# Reading a minibinder interface on a bacterial N-acetyltransferase

The landmark of this site is a proline, set where a loop of the target, a bacterial N-acetyltransferase, turns into a helix. Nearby strands and loops complete the surface, and a 94-residue minibinder meets it with its second and third helices. Every structure and binding outcome here is a computational prediction, not a measurement.

Target sequence: MAENYELIDNKERHQYEFHVEKYTPRIEYIKSINGEIFLTHTEVPAGLGGRGIGSQLVEKTLQDIERQQLRLVPLCPFIAGYIHKHPEWRRIVLRGVHV

Starting binder sequence: PDRKDRIVRLLAKIIRLIEKNPDKKDKKAAAILIRIKVALETVEAFRSSESASGGEAFRVVKPYIRRLLRSAYRLMRRHPGKFDGISPEDLALI

Predicted structure:
Amino acid sequence: MAENYELIDNKERHQYEFHVEKYTPRIEYIKSINGEIFLTHTEVPAGLGGRGIGSQLVEKTLQDIERQQLRLVPLCPFIAGYIHKHPEWRRIVLRGVHV
Amino acid sequence: PDRKDRIVRLLAKIIRLIEKNPDKKDKKAAAILIRIKVALETVEAFRSSESASGGEAFRVVKPYIRRLLRSAYRLMRRHPGKFDGISPEDLALI
Repeated sequence: MAENYELIDNKERHQYEFHVEKYTPRIEYIKSINGEIFLTHTEVPAGLGGRGIGSQLVEKTLQDIERQQLRLVPLCPFIAGYIHKHPEWRRIVLRGVHV
Repeated sequence: PDRKDRIVRLLAKIIRLIEKNPDKKDKKAAAILIRIKVALETVEAFRSSESASGGEAFRVVKPYIRRLLRSAYRLMRRHPGKFDGISPEDLALI
């Protein structure tokens, strides 16, 4: 059975996060008033490596961004790499930005 | 040239400097290069015809871009002679 974590939008810290045991893997963001969201840093604690938690965090974050109809700017290499492997997500990337 | 244009030119210059001297084992340089390429395309996207809207988006992301530029400069300082080309005018942007 696959692990399934609830995505939390921590608006006070400007980050998407999971609560996994004692760890808080996260994706930090900046939002503009014009509907752009910049994903600036991804942190997945080393103790969680190899469990697919980073990929699940990214996927649920991108799903939430799409639901909100925001335009994505992936300034984090982890997110950019994920989109390279899953190019269908290019549909929510800000026009003119190539990943 | 305005500040947005100068930042675009500096981002593009840093890309050229890093790619001219590639080191596949330098993970920090590779991560910086990816971030700088996306940052350049982002700022270019904001330079389009919607200047008021693009200006606000640029203002929001500018502190992150400056932090990124500082990271790139520190990398380049650790390899003197390898990344020559950063001018005093460029440094004023950082």

Substitutions are always in the binder. Each variant is built on and compared with the reference, meaning the best design so far, which at first is the starting binder.

## Helix 2 and the target's loops

The variant p.Val38Ala/p.Glu41Asp/p.Val61Arg is predicted to be destabilizing for binding. In the reference, Val38 on helix 2 rests against the target's Pro74 and Leu75, while Glu41 lies along target Val97 and His98 and hydrogen bonds to the His98 backbone. Val61 on helix 3 covers target Phe38.

The variant has no reliable bound arrangement, so its new contacts cannot be read. Shortening two side chains and putting a charge against an aromatic ring could each do harm, but their effects cannot be separated here.

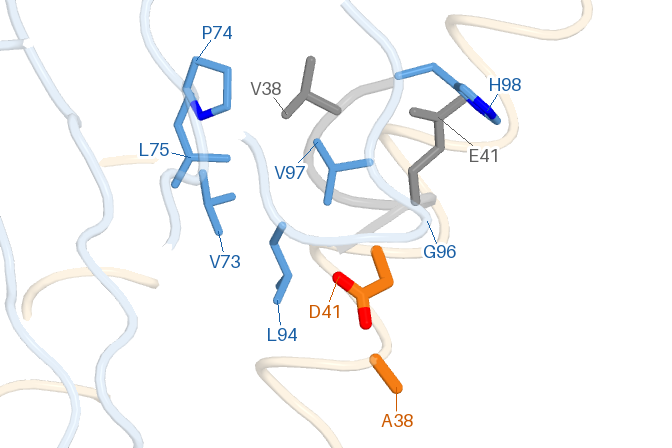
Binder p.Glu41Asp and p.Val38Ala near target Pro74, Leu75, Val97 and His98, with old side chains gray, new ones orange and target residues blue. The close-ups each come from a single predicted structure, whose polar contacts are dashed; the discussion ignores those that don't recur across predictions.

After p.Glu41Tyr/p.Glu56Lys/p.Val61Ser, the predicted affinity for the target is lower. Tyrosine replaces the carboxylate at the target's His98 backbone, lysine reverses the charge of the helix 3 residue lying on target Ile33, and serine offers target Phe38 less nonpolar surface than valine. The binder can no longer be placed with confidence, and any of the three may be responsible.

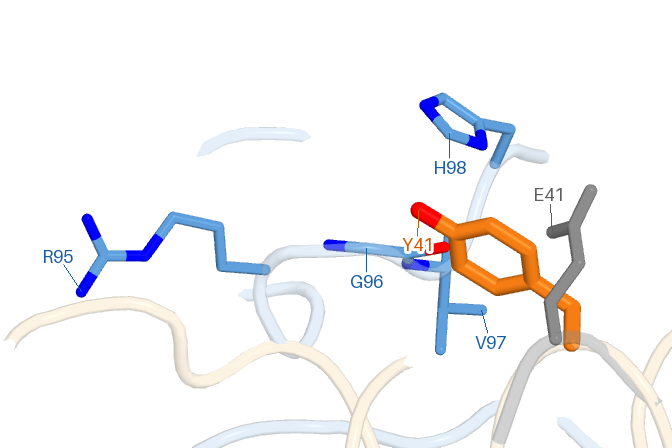
Binder p.Glu41Tyr, overlaid on the reference pose, beside target Arg95, Gly96, Val97 and His98.

Modelled engagement of the target by the p.Arg35Trp variant wanes. Arg35, on helix 2, donates a hydrogen bond to the backbone of target Thr40 and leans on the landmark proline, Pro77. With tryptophan, no dependable complex emerges. Aromatic rings often stack well on proline, but a rigid indole may be harder to fit here than a flexible polar chain. The starting binder remains the reference.

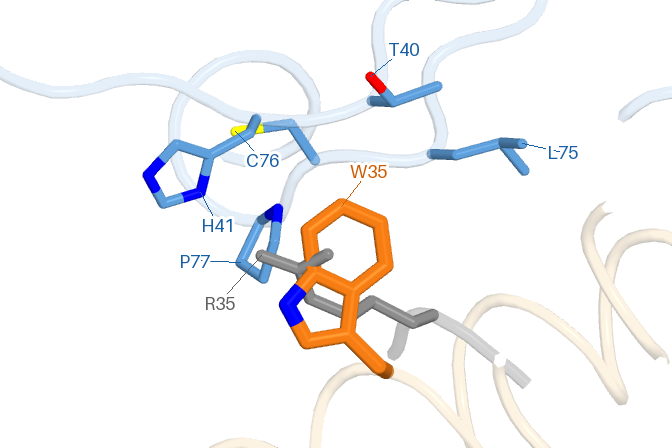
Binder p.Arg35Trp with target Thr40, His41, Leu75, Cys76 and Pro77.

## Helix 3 along the strands and the Ile33 loop

For p.Glu56Val, the computed verdict is destabilizing for binding. Glu56 lies against Ile33 in a target loop, so a hydrophobic replacement looks reasonable on paper, yet the variant's position on the target becomes uncertain. Valine is shorter, uncharged and branched close to the backbone, which could cost both reach and helix stability.

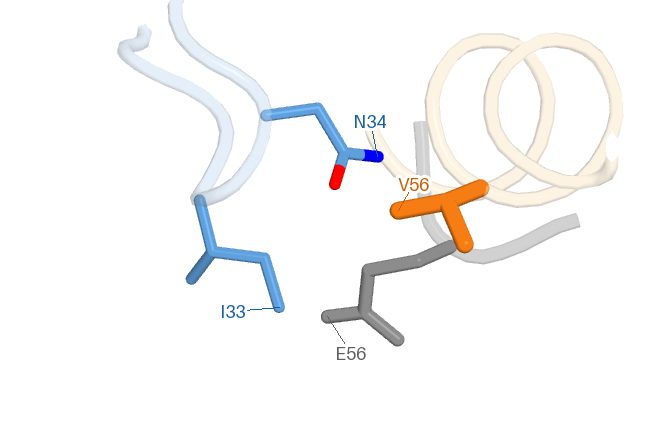
Binder p.Glu56Val next to target Ile33 and Asn34.

With p.Glu56Arg, the expected affinity is lower. Arginine has a long aliphatic stem that could in principle cover target Ile33 as glutamate does, but no convincing binding mode appears. Length alone is evidently not enough, and the reversed charge or larger head group may be the difficulty.

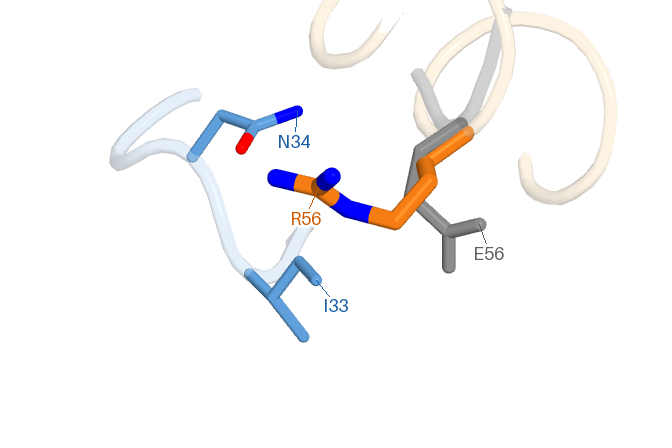
Binder p.Glu56Arg, superimposed on the reference pose, near target Ile33 and Asn34.

Predicted engagement by the p.Tyr64Asp variant weakens. Tyr64 on helix 3 spreads its ring over the target's Thr40 and Leu75, whereas the aspartate variant has no settled placement. The likely problem is that a small charged group covers little of that surface and is costly to strip of water beside a leucine.

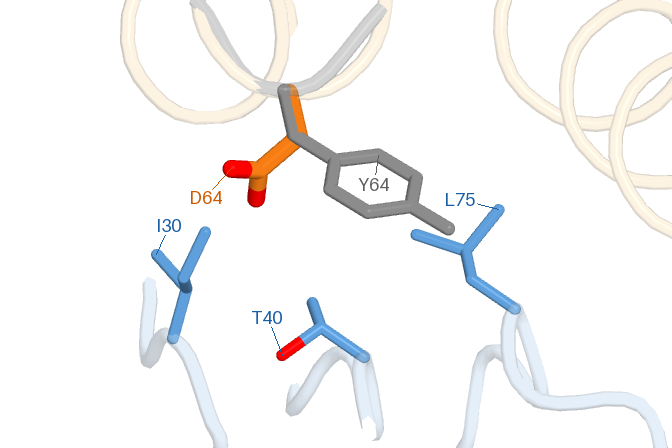
Binder p.Tyr64Asp, laid onto the reference pose, with target Ile30, Thr40 and Leu75.

The substitution p.Glu56Asp is modelled as destabilizing for binding. It keeps the charge and removes just one methylene from the side chain that touches target Ile33, and even so the complex becomes unreliable. Taken with valine and arginine, this suggests that position 56 needs glutamate's combination of length and negative charge. Aspartate's weaker tendency to form helices may also contribute.

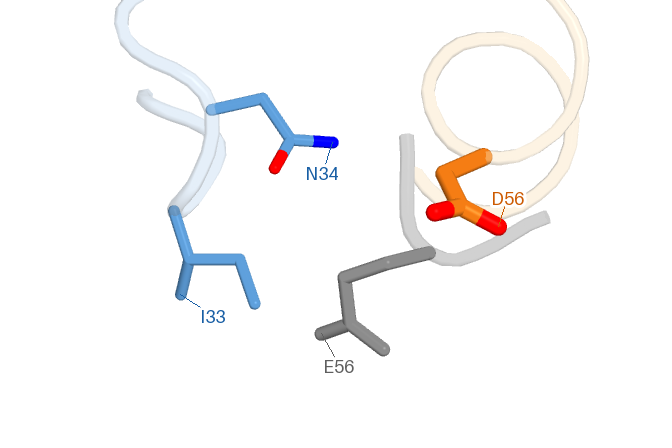
Binder p.Glu56Asp beside target Ile33 and Asn34.

After p.Phe46Asp/p.Glu56Ser/p.Tyr64Arg, the computed affinity is lower. In the reference, Phe46 on helix 2 nestles among target Glu36, Phe38 and Leu94. Aspartate would remove that ring and bring a negative charge toward Glu36, while the other substitutions alter the side chains covering target Ile33, Thr40 and Leu75. There is no trustworthy structure to inspect and no way to assign blame, so the starting binder stays.

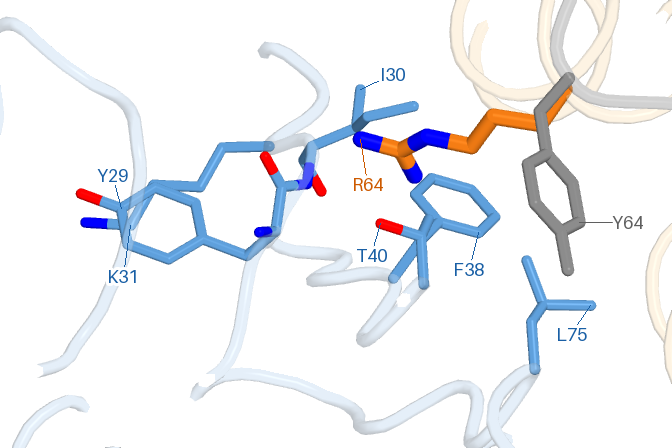
Binder p.Tyr64Arg, overlaid on the reference pose, with target residues including Ile30, Phe38, Thr40 and Leu75.

## From the Pro77 helix to the Asn34 loop

Modelled engagement of the target by the p.Ala31Asp variant intensifies. Ala31 on helix 2 only grazes target Pro77, and the longer aspartate settles against it. That added contact may account for the gain, although no salt bridge or hydrogen bond to the target appears that would explain a preference for an acid. The Asp31 design becomes the reference.

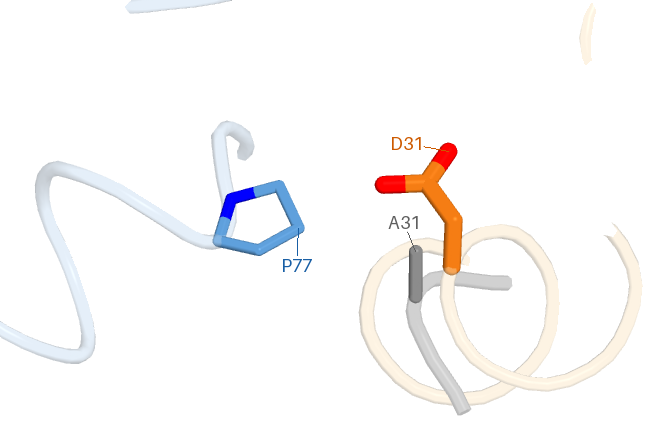
Binder p.Ala31Asp next to target Pro77.

The verdict predicted for p.Asp31Ser/p.Val61Gln/p.Tyr64Lys is strongly destabilizing for binding. Serine shortens the side chain on target Pro77, while glutamine and lysine put polar groups where Val61 covers target Phe38 and Tyr64 covers target Thr40 and Leu75. The binder finds no reliable seat. Loss of nonpolar packing along helix 3 is a plausible cause, though the change at position 31 may share in it.

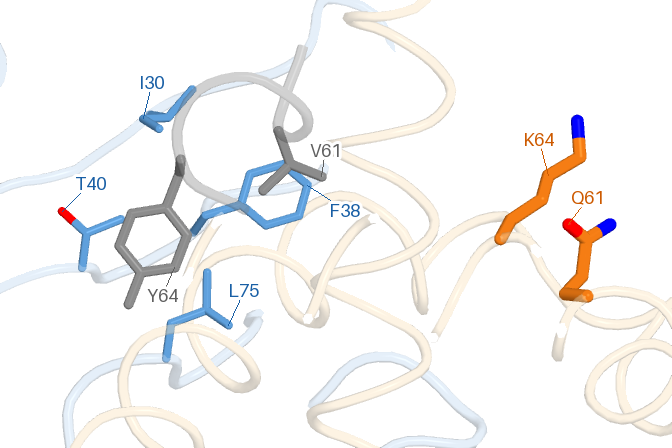
Binder p.Tyr64Lys and p.Val61Gln, superimposed on the reference pose, with target Ile30, Phe38, Thr40 and Leu75.

After p.Ser53Arg, the predicted affinity is higher. Ser53 on helix 3 touches target Asn34 and hydrogen bonds to it through the binder's backbone, and arginine keeps both interactions. Elsewhere, binder Glu41 gains a hydrogen bond to target His98, and binder Glu56 now meets target Ser32.

Arg53 also sits close to the target's Arg71, which would ordinarily be unfavorable, so its own contacts do not explain the gain. A small adjustment in how the whole binder sits may be behind it. Arg53 is carried forward alongside Asp31.

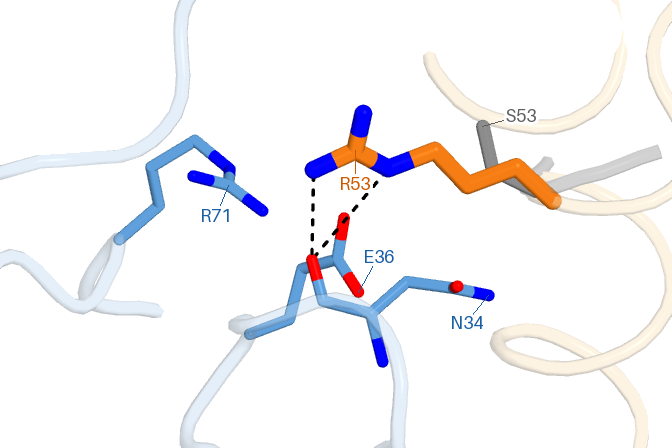
Binder p.Ser53Arg with target Asn34, Glu36 and Arg71.

Computed engagement by the p.Arg35Gln variant strengthens. In the current reference, Arg35 hydrogen bonds to the backbone of target Thr40 and Leu75 and rests on Pro77. Glutamine retains only the proline contact, so the contacts alone would suggest the opposite result. Perhaps arginine's bonds, in this setting, do not repay the cost of ordering and partly desolvating a long charged chain. Gln35 joins the reference.

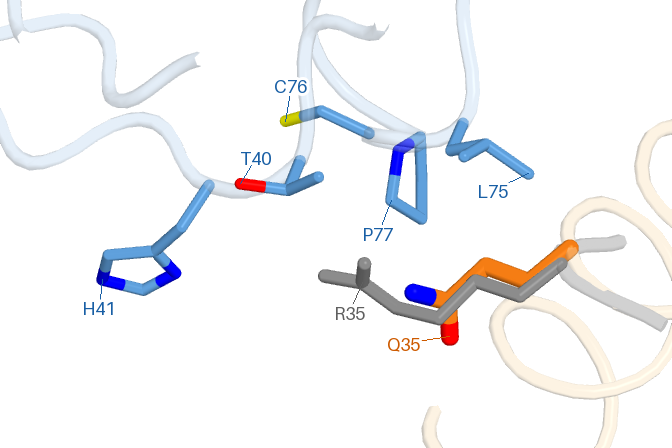
Binder p.Arg35Gln near target Thr40, His41, Leu75, Cys76 and Pro77.

## The contact face of helix 2 and its surroundings

The combination p.Glu41Tyr/p.Glu56Met/p.Tyr64Phe is predicted to be severely destabilizing for binding. By now Glu41 hydrogen bonds to both the backbone and the side chain of target His98, and Glu56 lies on target Ser32 and Ile33 while bonding to the Ile33 backbone. The variant removes both carboxylates along with the Tyr64 hydroxyl, and its bound position is unresolved. Extra hydrophobic surface seems a poor trade for these polar groups, though no single substitution is isolated.

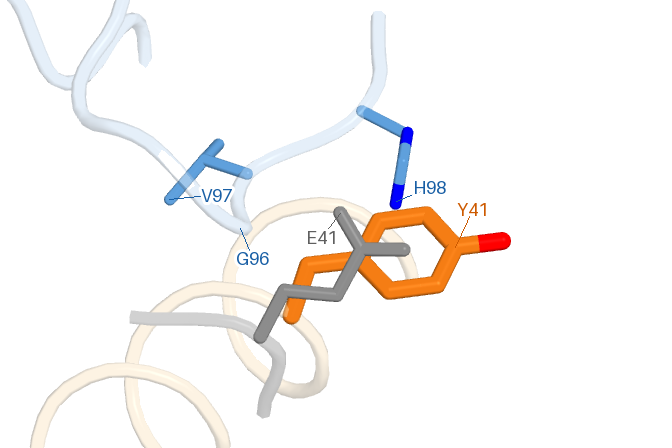
Binder p.Glu41Tyr beside target Gly96, Val97 and His98.

With p.Ala45Leu, the modelled affinity is much lower. Ala45 on helix 2 just brushes target Leu94 and Arg95. Leucine makes fuller contact with target Leu94 and Gly96, and binder Val60 picks up target Ile30.

However, binder Phe46 loses target Glu36, and binder Glu56 loses both its contact with target Ser32 and its bond to the Ile33 backbone. The larger side chain may act as a wedge that shifts the binder, which shows why a local gain has to be checked against the whole interface. Ala45 stays.

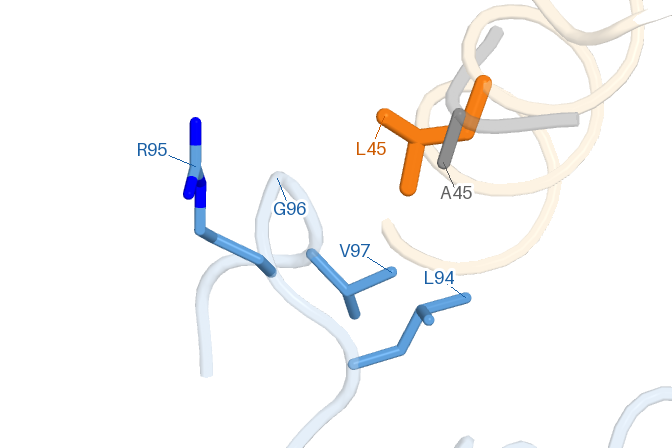
Binder p.Ala45Leu with target Leu94, Arg95, Gly96 and Val97.

Expected engagement by the p.Thr42Val variant falls sharply. Thr42 on helix 2 sits against Val73 on a target strand. Valine has nearly the same shape, with a methyl in place of the hydroxyl, yet it yields no credible complex. The hydroxyl may matter, but it shows no hydrogen bond to the target, and the contacts leave this result unexplained.

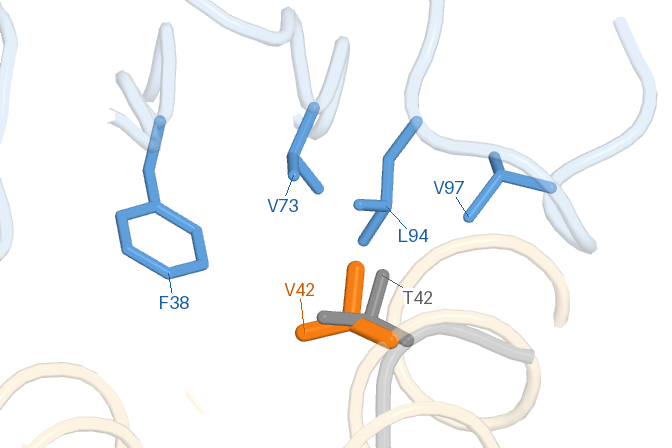
Binder p.Thr42Val, laid onto the reference pose, among target Phe38, Val73, Leu94 and Val97.

For p.Ile34Ala, the computed verdict is strongly destabilizing for binding. In this reference, Ile34 on helix 2 makes only glancing contact with target Ala80, but trimming it leaves the binder without a well-defined placement. So light a contact hardly explains so large a loss. Isoleucine may instead support neighboring side chains or the binder's own fold.

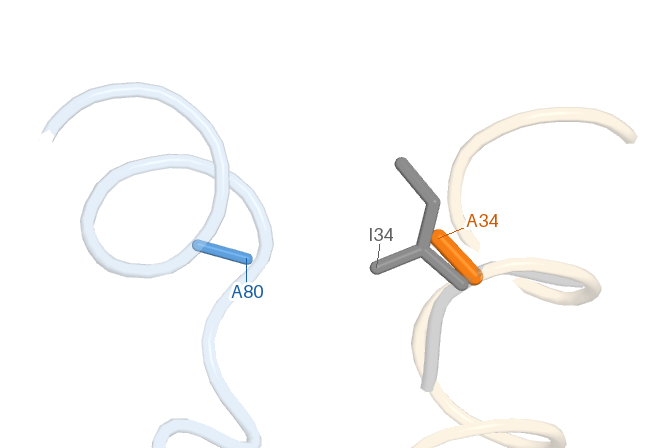
Binder p.Ile34Ala, overlaid on the reference pose, near target Ala80.

After p.Asp26Asn/p.Gln35Arg/p.Val38Leu, the predicted affinity is higher. Position 26 lies in a binder loop and has no consistent target contact in either form. Where Gln35 touches only Pro77, the returning arginine also meets target Cys76 and hydrogen bonds to His41 and the Thr40 backbone. Position 38 trades valine's hold on target Pro74 and Leu75 for leucine's on Leu75, Cys76 and Ala80.

The effects spread: binder Ala45 reaches target Gly96, binder Ala57 reaches target Glu36, and binder Tyr64 bonds to the target's Leu75 backbone. Meanwhile binder Asp31, Glu41 and Phe46 let go of target Pro77, Val97 and Glu36, respectively. Leucine may seat helix 2 in a way that suits arginine better than before, but none of the substitutions can be credited alone. All three enter the reference.

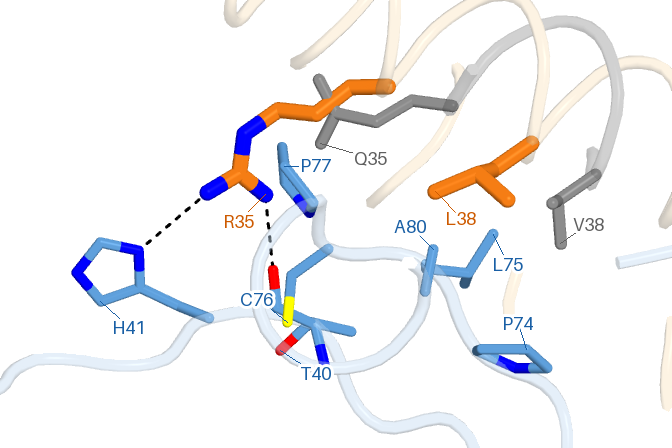
Binder p.Val38Leu and p.Gln35Arg with target Thr40, His41, Pro74 through Pro77, and Ala80.

Modelled engagement by the p.Leu38Tyr variant wanes steeply. Tyrosine still touches target Leu75 and Ala80, but contacts Pro77 instead of Cys76. Although binder Thr42 gains target Leu75, binder Arg35 loses target Cys76, binder Ala57 loses target Glu36, and the bond from Tyr64 to the Leu75 backbone disappears. The ring is probably too bulky to fit without disturbing both helices, and Leu38 is kept.

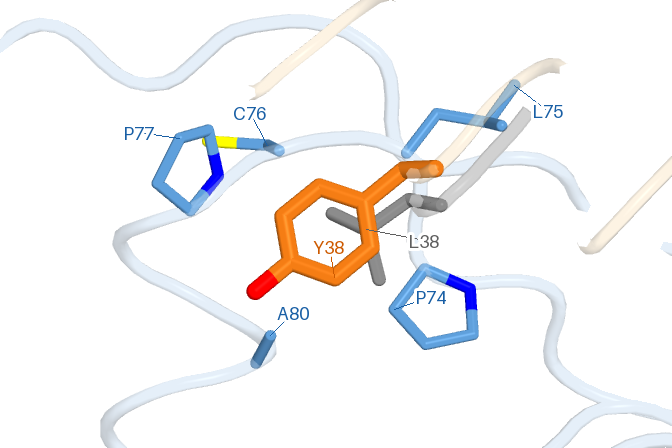
Binder p.Leu38Tyr among target Pro74, Leu75, Cys76, Pro77 and Ala80.

The substitution p.Asp23Ser is predicted to be roughly neutral for binding. Position 23 is in a binder loop, and neither residue makes lasting contact with the target, which fits the lack of a clear effect. The reference keeps Asp23.

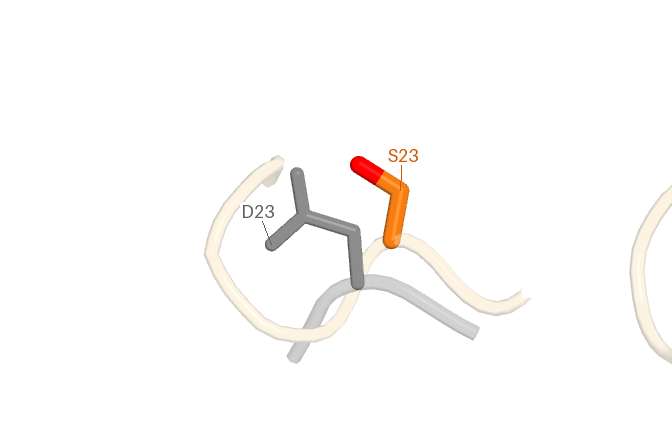
Binder p.Asp23Ser, with no target residue close enough to be drawn.

## What this target wants from a binder

The best design overall is the starting binder with p.Asp26Asn/p.Ala31Asp/p.Val38Leu/p.Ser53Arg, position 35 having returned to its original arginine. It is predicted to bind far better than the start, and its interface is modelled with confidence.

Final binder sequence: PDRKDRIVRLLAKIIRLIEKNPDKKNKKAADILIRIKLALETVEAFRSSESARGGEAFRVVKPYIRRLLRSAYRLMRRHPGKFDGISPEDLALI

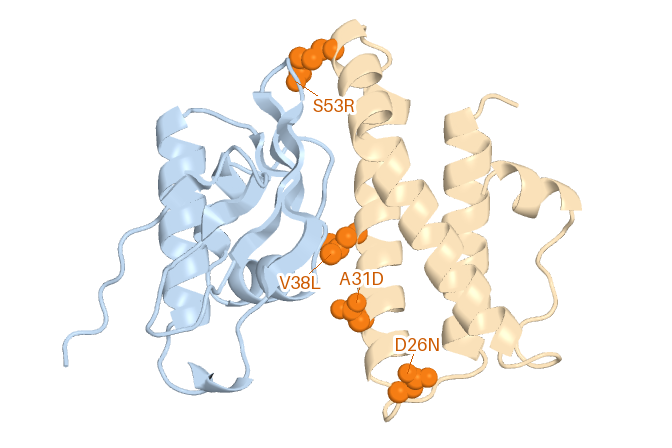
The whole final complex, with the target pale blue, the binder pale orange and the side chains that differ from the start as orange spheres.

Around the target's Pro77, the predictions favor isoleucine at binder position 34 and a medium-sized aliphatic residue at 38, with leucine much preferred to tyrosine. Position 35 suits a flexible polar side chain: glutamine beats arginine in the Val38 background, while the best design pairs arginine with Leu38. Further along helix 2, the favored arrangement has Glu41 bonding to target His98, Thr42 on target Val73, a small Ala45 beside target Gly96, and Phe46 against target Phe38 and Leu94.

On helix 3, the predictions favor glutamate at 56 against target Ile33, even though the like charge of target Glu36 is nearby in the final model. They also favor Val61 on target Phe38 and Tyr64 across target Thr40 and Leu75. The case for binder positions 41, 46 and 61 is less direct, since they change only in combinations. Asp31 and Arg53 each improve predicted binding when introduced singly, but Asp31 later loses its proline contact and the benefit of Arg53 may be indirect.

The predictions argue against large rings at binder positions 35 and 38, added bulk at 45, trimming Ile34, and putting charge in place of the aromatic and aliphatic contacts. Even conservative-looking swaps deserve caution, since both p.Glu56Asp and p.Thr42Val lower the predicted affinity.